The target is a putative DeoR-type transcriptional regulator from Pseudomonadota.

Target sequence: MLASQRKQQILQILTEEKQVMSGELSQRFNVSEDSIRRDLRELAAEGKLQRVHGGALPVSAAIAPIETRKACRSPPSRRSPAPPPP

Starting nanobody, numbered sequentially along the chain: QVQLQESGGGLVQPGGSLRLSCAASGRTDGVYAMGWFRQAPGKGREFVASIKWLSGRTDYTDSVKGRFTISRDNAKNTMYLQMNNLKPEDTATYYCARSDRIIPTLREEDVDHWGQGTQVTVSS

This is the structural model for those sequences.
Amino acid sequence: MLASQRKQQILQILTEEKQVMSGELSQRFNVSEDSIRRDLRELAAEGKLQRVHGGALPVSAAIAPIETRKACRSPPSRRSPAPPPP
Amino acid sequence: QVQLQESGGGLVQPGGSLRLSCAASGRTDGVYAMGWFRQAPGKGREFVASIKWLSGRTDYTDSVKGRFTISRDNAKNTMYLQMNNLKPEDTATYYCARSDRIIPTLREEDVDHWGQGTQVTVSS
């Protein structure tokens, strides 16, 4: 499967599931997690998704399209263990 | 090559419980959704439940909501159907189903791989 086809499927899955996790995508596509992380970086650079720890989320109007908005909020330790709940 | 193997069917009294399992082997990558369909004698095959393999999101036909629970174990490539409060109308052959297509709902026409079926009979 071409990387461009894989990236298209990642976006389709994200539309249906509202999030994607790198480990599950690696298993689905039978490629390394590094390959998936590279795909996610490229899609994020194109503004098509938002990277988070371990995966990606859909772009939202409050957050995404926005090189211009990022500075107003600090969404730092988003889903990672940092504020941690336990 | 994908192989699906059901187990856990049998004869049970009304009000009883069974747990079905579907173990997937062969090519395990590419799965998007799995689910259960059933076919009673003289009827067409009908959707029972599905689970999105990546997210764990589930869907059920109305007649089983609150009684059946679908789940998955990604590490074992196994899907389960816990069937509680079984009724005579649940009597059917239950088929494991897998779709590799990225779809909002699992329909019979979208199934890429079927298991051979396991019989569930609910009778006194």

Nothing here is measured in a laboratory: every structure and every outcome is a computed prediction.

Problem: What happens when the starting design, our first incumbent, receives S55T in CDR2 and I102V in CDR3?

Solution: The pair is predicted to weaken binding, so the incumbent stays. Binder Ser55 hydrogen-bonds to target Glu17, and binder Ile102 rests against target Gln9, Gln12 and Ile13. Threonine adds a methyl group beside the hydroxyl, while valine shortens a nonpolar contact. The candidate cannot be placed reliably on the target, and either mutation could be responsible.

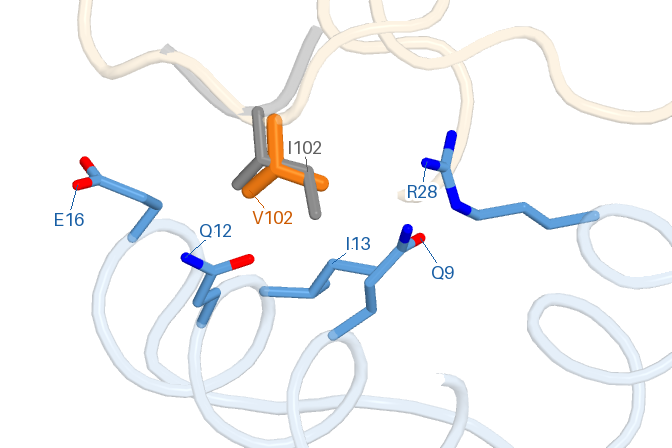
I102V, with the old side chain in gray, the new one in orange, and target residues including Gln9, Gln12 and Ile13 in blue. In every panel, a dashed line is a polar contact in that particular model; some don't hold up in repeat predictions, and the text doesn't count them.

Problem: How does the design respond to D29S in CDR1 together with L54Y in CDR2?

Solution: Predicted affinity rises, and this candidate becomes the incumbent. Binder Asp29 lies against target Asn30, whereas serine only grazes Gln27, Arg28 and Asn30. At binder position 54, tyrosine keeps leucine's contacts with target Glu24 and Arg28 and trades Ile13 for Gln27. A broad ring with a polar tip may suit these long polar side chains, though the two mutations cannot be credited separately.

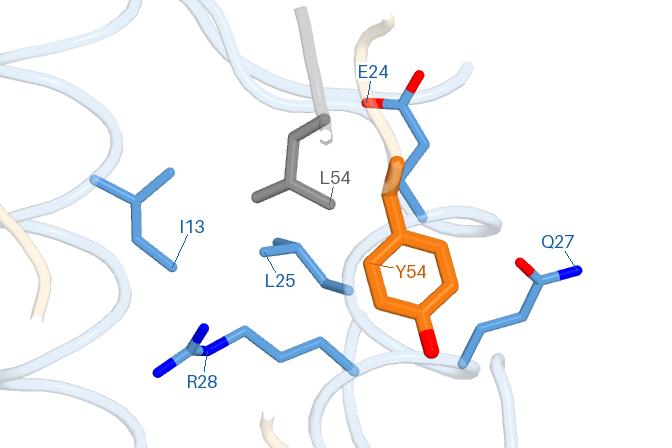
L54Y beside target Ile13, Glu24, Gln27 and Arg28.

Problem: What do D100M and I103Y do in CDR3?

Solution: They are predicted to impair binding and are dropped. In the incumbent, binder Asp100 only brushes target Arg28, and binder Ile103 scarcely reaches target Glu16. With no dependable model of the new complex, these faint contacts do not explain the loss.

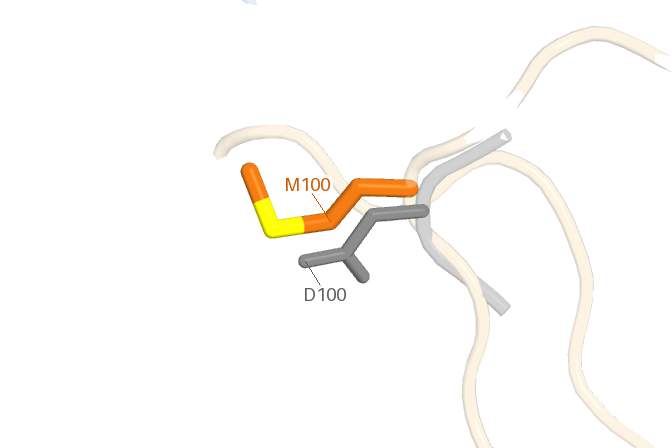
D100M, with no target residue near enough to be drawn.

Problem: What is the effect of two added positive charges, G30R in CDR1 and I102K in CDR3?

Solution: Predicted affinity falls, and the incumbent stands. Binder Gly30 uses its backbone to hydrogen-bond with target Arg28, while binder Ile102 now touches target Gln9, Gln12, Ile13 and Arg28. The candidate's placement is uncertain, but both new charges would lie near that arginine, so repulsion is plausible.

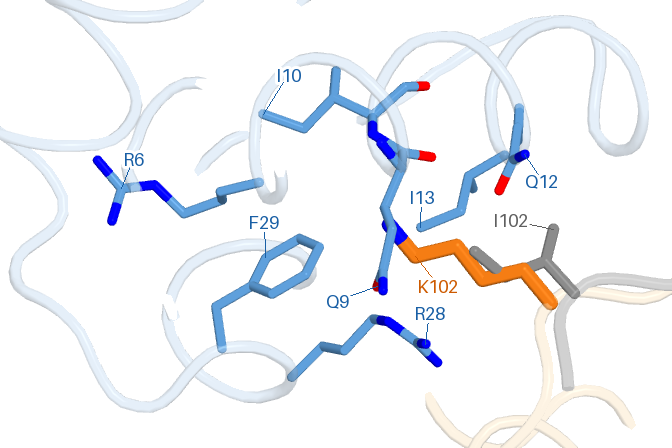
I102K laid onto the earlier design's pose, among target Gln9, Gln12, Ile13 and Arg28.

Problem: How does a candidate fare with Y32L in CDR1 and Y54L in CDR2?

Solution: Binding is predicted to weaken greatly, so both tyrosines stay. Binder Tyr32 contacts target Ile13 and Arg28 and hydrogen-bonds to Glu17, and binder Tyr54 covers target Glu24, Gln27 and Arg28. Leucine offers neither a flat ring nor a hydroxyl. No reliable complex emerges, and each mutation's share of the loss is unknown.

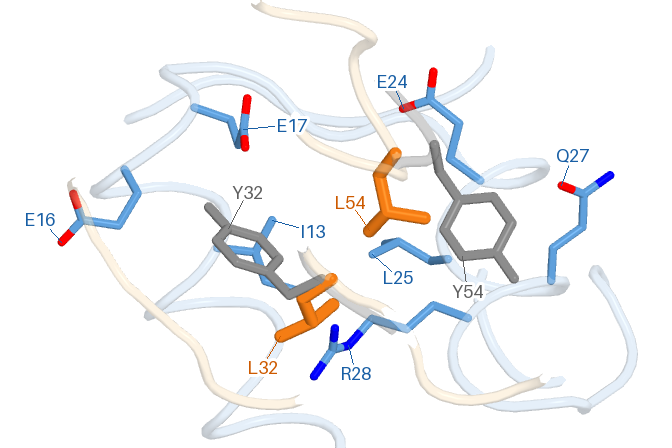
Y54L and Y32L superimposed on the earlier pose, near target Ile13, Glu17, Glu24, Gln27 and Arg28.

Problem: What follows from S29F alone in CDR1?

Solution: This mutation is predicted to strengthen binding and is carried forward. Where binder Ser29 merely skims target Gln27, Arg28 and Asn30, phenylalanine settles against Asn30, a loop residue. The ring probably supplies contact surface that serine is too small to provide.

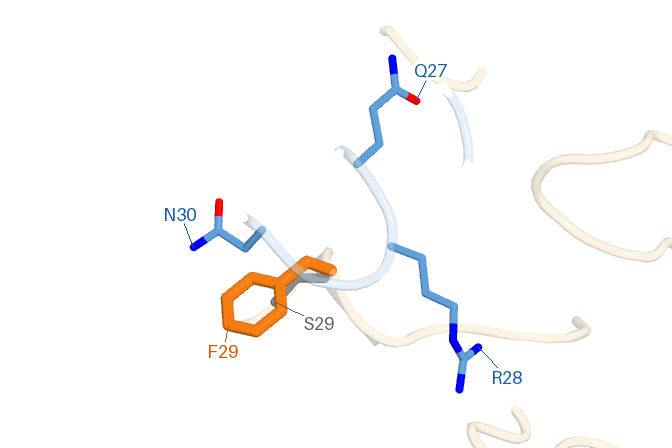
S29F next to target Gln27, Arg28 and Asn30.

Problem: What comes of two acidic mutations, V31D in CDR1 and R57E in CDR2?

Solution: Predicted affinity falls steeply, and neither is kept. The backbone of binder Val31 hydrogen-bonds to target Arg28, and binder Arg57 forms a salt bridge with target Glu17. Glutamate would turn that attraction into repulsion, while aspartate puts a charge in place of a nonpolar group. Either could matter, since the candidate has no trustworthy bound model.

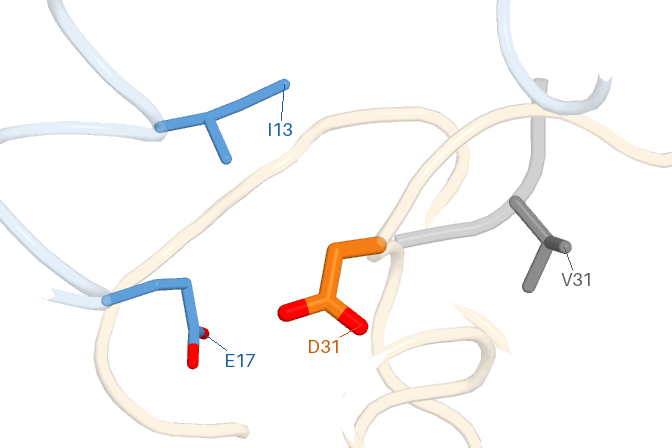
V31D laid onto the earlier pose, with target Ile13 and Glu17.

Problem: How does Y32R in CDR1 affect the design?

Solution: It is predicted to impair binding severely, leaving the incumbent in place. Binder Tyr32 leans on target Ile13 while hydrogen-bonding to Glu17. Arginine could in principle pair with the glutamate, but no convincing arrangement is found. The site seems to need tyrosine's shape and mix of nonpolar and polar parts more than a complementary charge.

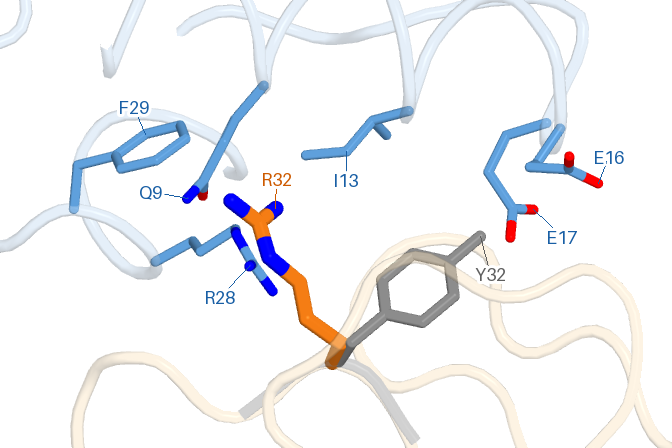
Y32R overlaid on the earlier pose, near target Ile13, Glu16, Glu17 and Arg28.

Problem: What results from combining Y54F in CDR2 with P104N in CDR3?

Solution: Predicted affinity falls sharply, and the candidate is set aside. Binder Phe54 still meets target Glu24 and Arg28, but leaves Gln27 for the nonpolar Ile13 and Leu25. Binder Asn104 hardly reaches target Glu16, against which proline sits snugly. The backbone hydrogen bond from binder Val31 to target Arg28 also disappears. Losing the hydroxyl, the proline's rigidity or both may shift the fit.

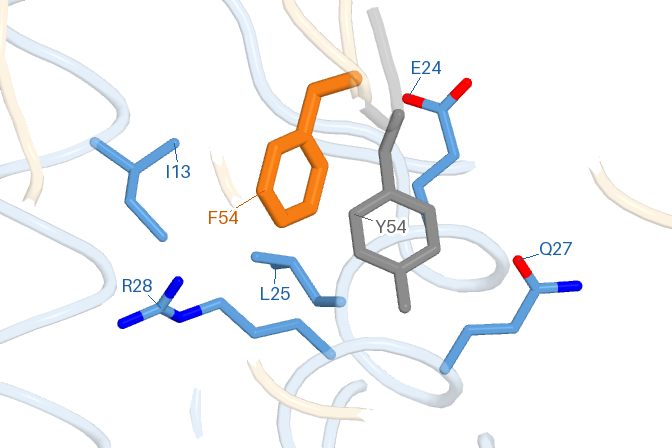
Y54F among target Ile13, Glu24, Leu25, Gln27 and Arg28.

Problem: What does Y54R do by itself?

Solution: Binding is predicted to weaken markedly, so binder Tyr54 remains. Its ring spans target Glu24, Gln27 and Arg28, a patch bearing both charges. Arginine might be drawn to the glutamate yet repelled by the target's arginine, although the candidate's position is too uncertain to confirm this.

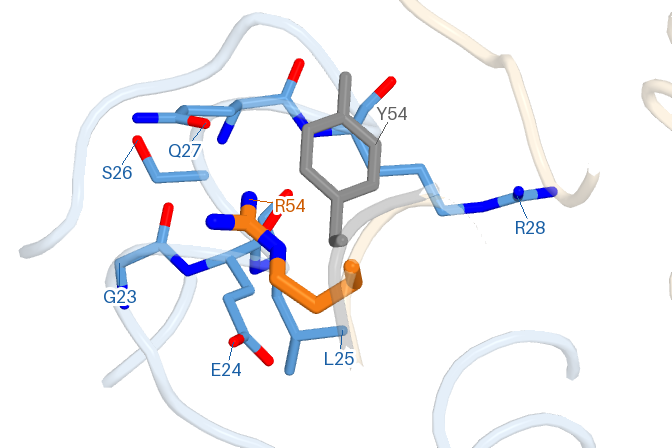
Y54R laid onto the earlier pose, beside target Glu24, Gln27 and Arg28.

Problem: What happens with two new tyrosines, G30Y in CDR1 and S55Y in CDR2?

Solution: Together they are predicted to improve binding, giving a new incumbent. Binder Tyr30 retains the backbone hydrogen bonds to target Arg28 and adds contact with the target's Met1 and Phe29. Binder Tyr55 gives up serine's hydrogen bond to target Glu17 and instead lies across Ile13, Glu17 and Glu24. Elsewhere, binder Asp100 loses a backbone hydrogen bond to target Arg28. The added surface may outweigh the lost bonds, but this comparison cannot say which ring helps.

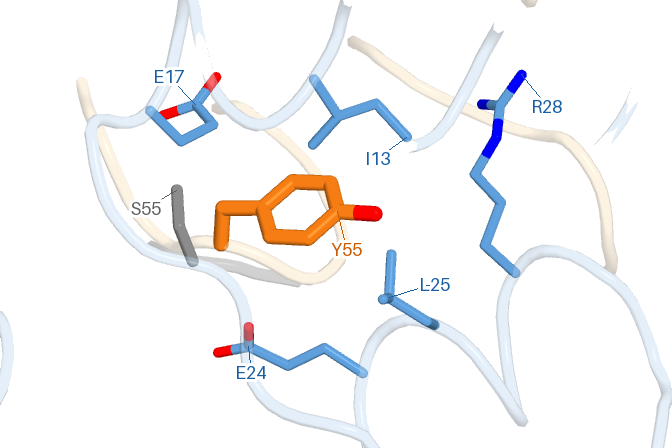
S55Y with target Ile13, Glu17 and Glu24.

Problem: How does Y55K in CDR2 compare with this incumbent?

Solution: Predicted affinity falls a long way, and tyrosine is retained. Lysine looks like a natural partner for target Glu17 and Glu24, but the candidate finds no well-defined position. The broad coverage that binder Tyr55 gives those residues and target Ile13 probably matters more than charge pairing.

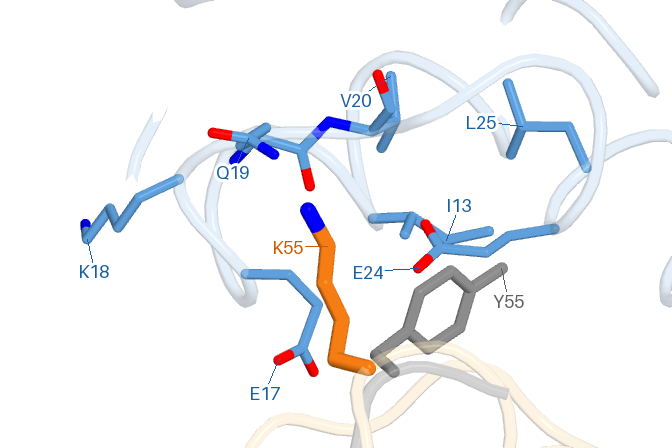
Y55K superimposed on the earlier pose, near target Ile13, Glu17 and Glu24.

Problem: What is the effect of Y54I, one position earlier?

Solution: It is predicted to weaken binding and is not adopted. Binder Ile54 touches target Ile13, Glu24 and Arg28, as the original leucine does, and misses Gln27. Binder Tyr55 leaves target Ile13 for Met21, contacting it and hydrogen-bonding to its backbone. Binder Tyr32 also loses target Ile13, and binder Lys52 loses target Glu17. Tyrosine at position 54 thus appears to help seat the surrounding side chains.

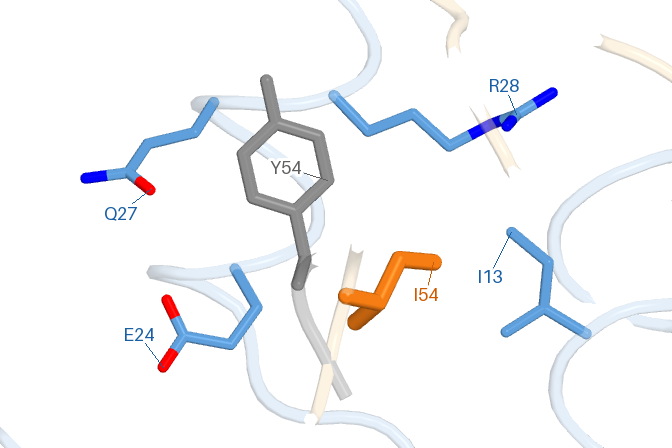
Y54I beside target Ile13, Glu24, Gln27 and Arg28.

Problem: How does a larger ring, Y32W, fare in CDR1?

Solution: Predicted affinity falls, so the incumbent is unchanged. Binder Trp32 contacts target Ile13, Glu16 and Glu17 but lacks tyrosine's hydrogen bond to Glu17, and binder Lys52 loses touch with that same glutamate. Extra aromatic surface apparently does not make up for a well-placed hydroxyl.

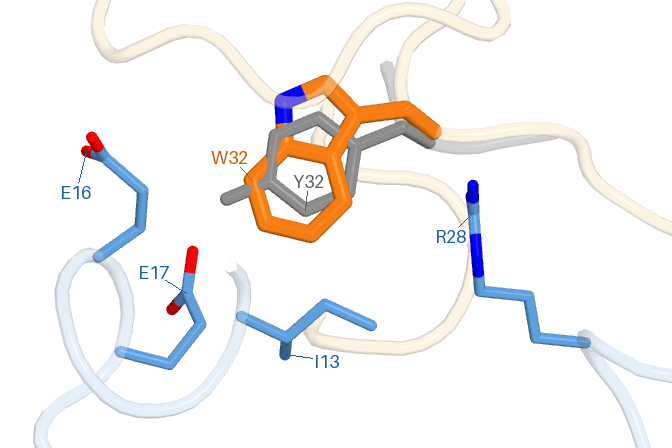
Y32W near target Ile13, Glu16, Glu17 and Arg28.

Problem: What does exchanging one basic residue for another, K52R in CDR2, bring?

Solution: The exchange is predicted to impair binding greatly and is discarded. Binder Lys52 lies against target Glu17, whereas the arginine candidate cannot be positioned with confidence. Its bulkier tip may not fit where binder Tyr32, Tyr55 and Arg57 already surround the glutamate.

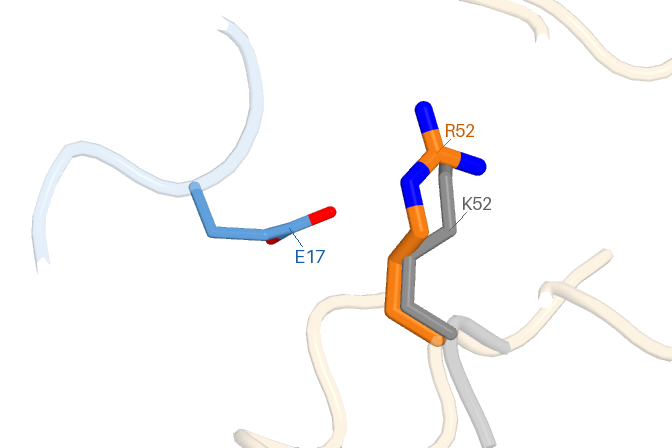
K52R overlaid on the earlier pose, with target Glu17.

Problem: What happens when Y30G returns glycine to CDR1?

Solution: Predicted affinity rises, and the candidate takes over as incumbent. Contact with the target's Met1 and Phe29 goes, but binder Gly30 keeps the backbone hydrogen bonds to target Arg28. Binder Asp100 regains its backbone bond to that arginine, and binder Tyr54 gains a hydrogen bond to the backbone of target Gln27. Glycine may let the loops settle more closely. This design differs from the incumbent that preceded the G30Y and S55Y pair only by S55Y, so that mutation can now be credited with a gain of its own.

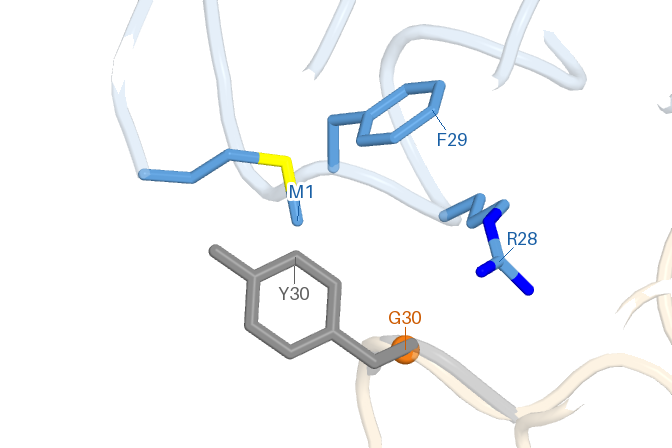
Y30G beside target Met1, Arg28 and Phe29.

Problem: How does the design respond to I102Q in CDR3?

Solution: Binding is predicted to weaken drastically, and isoleucine stays. Binder Ile102 nestles among target Gln9, Gln12, Ile13 and Arg28, while the glutamine candidate yields no reliable complex. Despite its polar neighbors, the site probably presents mostly carbon surface, from Ile13 and the stems of the longer side chains, which would suit an amide poorly.

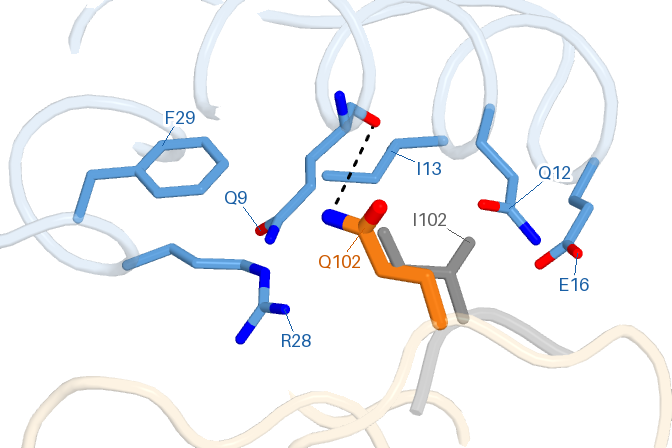
I102Q among target Gln9, Gln12, Ile13 and Arg28.

Problem: What does P104L do in the same loop?

Solution: Predicted affinity falls heavily, so the incumbent holds. Binder Pro104 rests on target Glu16, and the leucine candidate's placement is unresolved. Since leucine is also nonpolar, the likely loss is proline's compact shape or its restraint on the backbone, which is consistent with the earlier candidate carrying P104N.

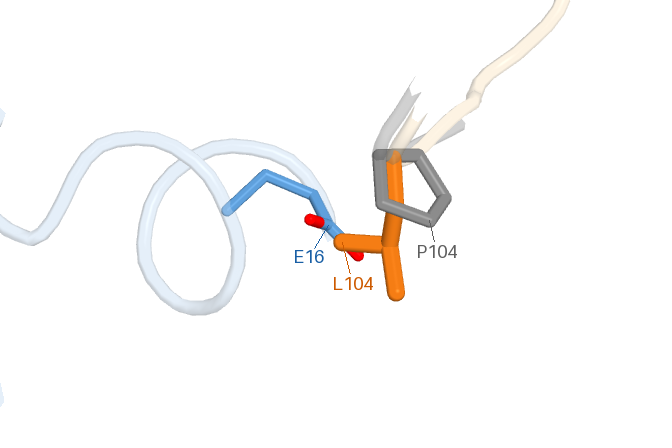
P104L laid onto the earlier pose, next to target Glu16.

The best design overall is the incumbent produced by Y30G, which differs from the start by D29F, L54Y and S55Y. It is predicted to bind far more strongly than the starting nanobody, and its interface is modelled with confidence.

Final sequence: QVQLQESGGGLVQPGGSLRLSCAASGRTFGVYAMGWFRQAPGKGREFVASIKWYYGRTDYTDSVKGRFTISRDNAKNTMYLQMNNLKPEDTATYYCARSDRIIPTLREEDVDHWGQGTQVTVSS

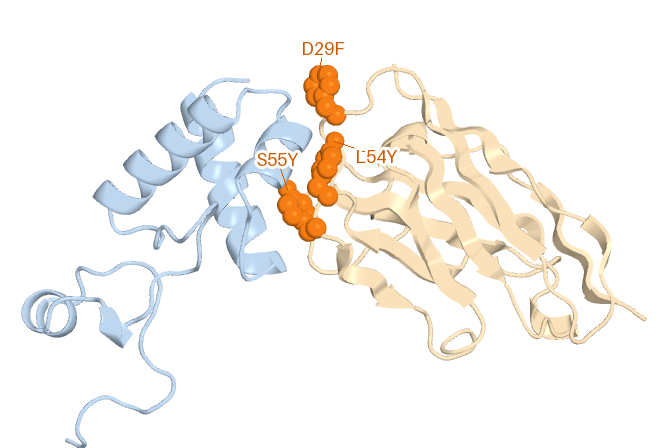
The whole final complex, with the target in pale blue, the binder in pale orange, and side chains that differ from the start as orange spheres.

The predictions favor a binder that covers the target's helical surface around Ile13, Glu17, Glu24 and Arg28 with tyrosines. Binder Tyr32 combines contact with target Ile13 and a hydrogen bond to Glu17. Binder Tyr54 spans target Glu24, Gln27 and Arg28 and bonds to the Gln27 backbone, while binder Tyr55 bridges target Ile13, Glu17 and Glu24. Phenylalanine at binder position 29 extends the interface to target Asn30.

Around these rings, the favored design holds target Arg28 through the backbone of binder Gly30, Val31 and Asp100, with glycine preferred to tyrosine at position 30. It meets target Glu17 with binder Lys52 and a salt bridge from Arg57. In CDR3, it keeps nonpolar Ile102 against the patch around target Ile13, and rigid Pro104 against target Glu16.

The predictions argue against replacing the interface tyrosines with basic residues, even beside the target's glutamates, and against a polar side chain at binder position 102. Acidic residues at binder positions 31 and 57 are disfavored, at least together. Seemingly mild exchanges also deserve caution, since K52R, Y32W, Y54I and P104L each lower predicted affinity on their own.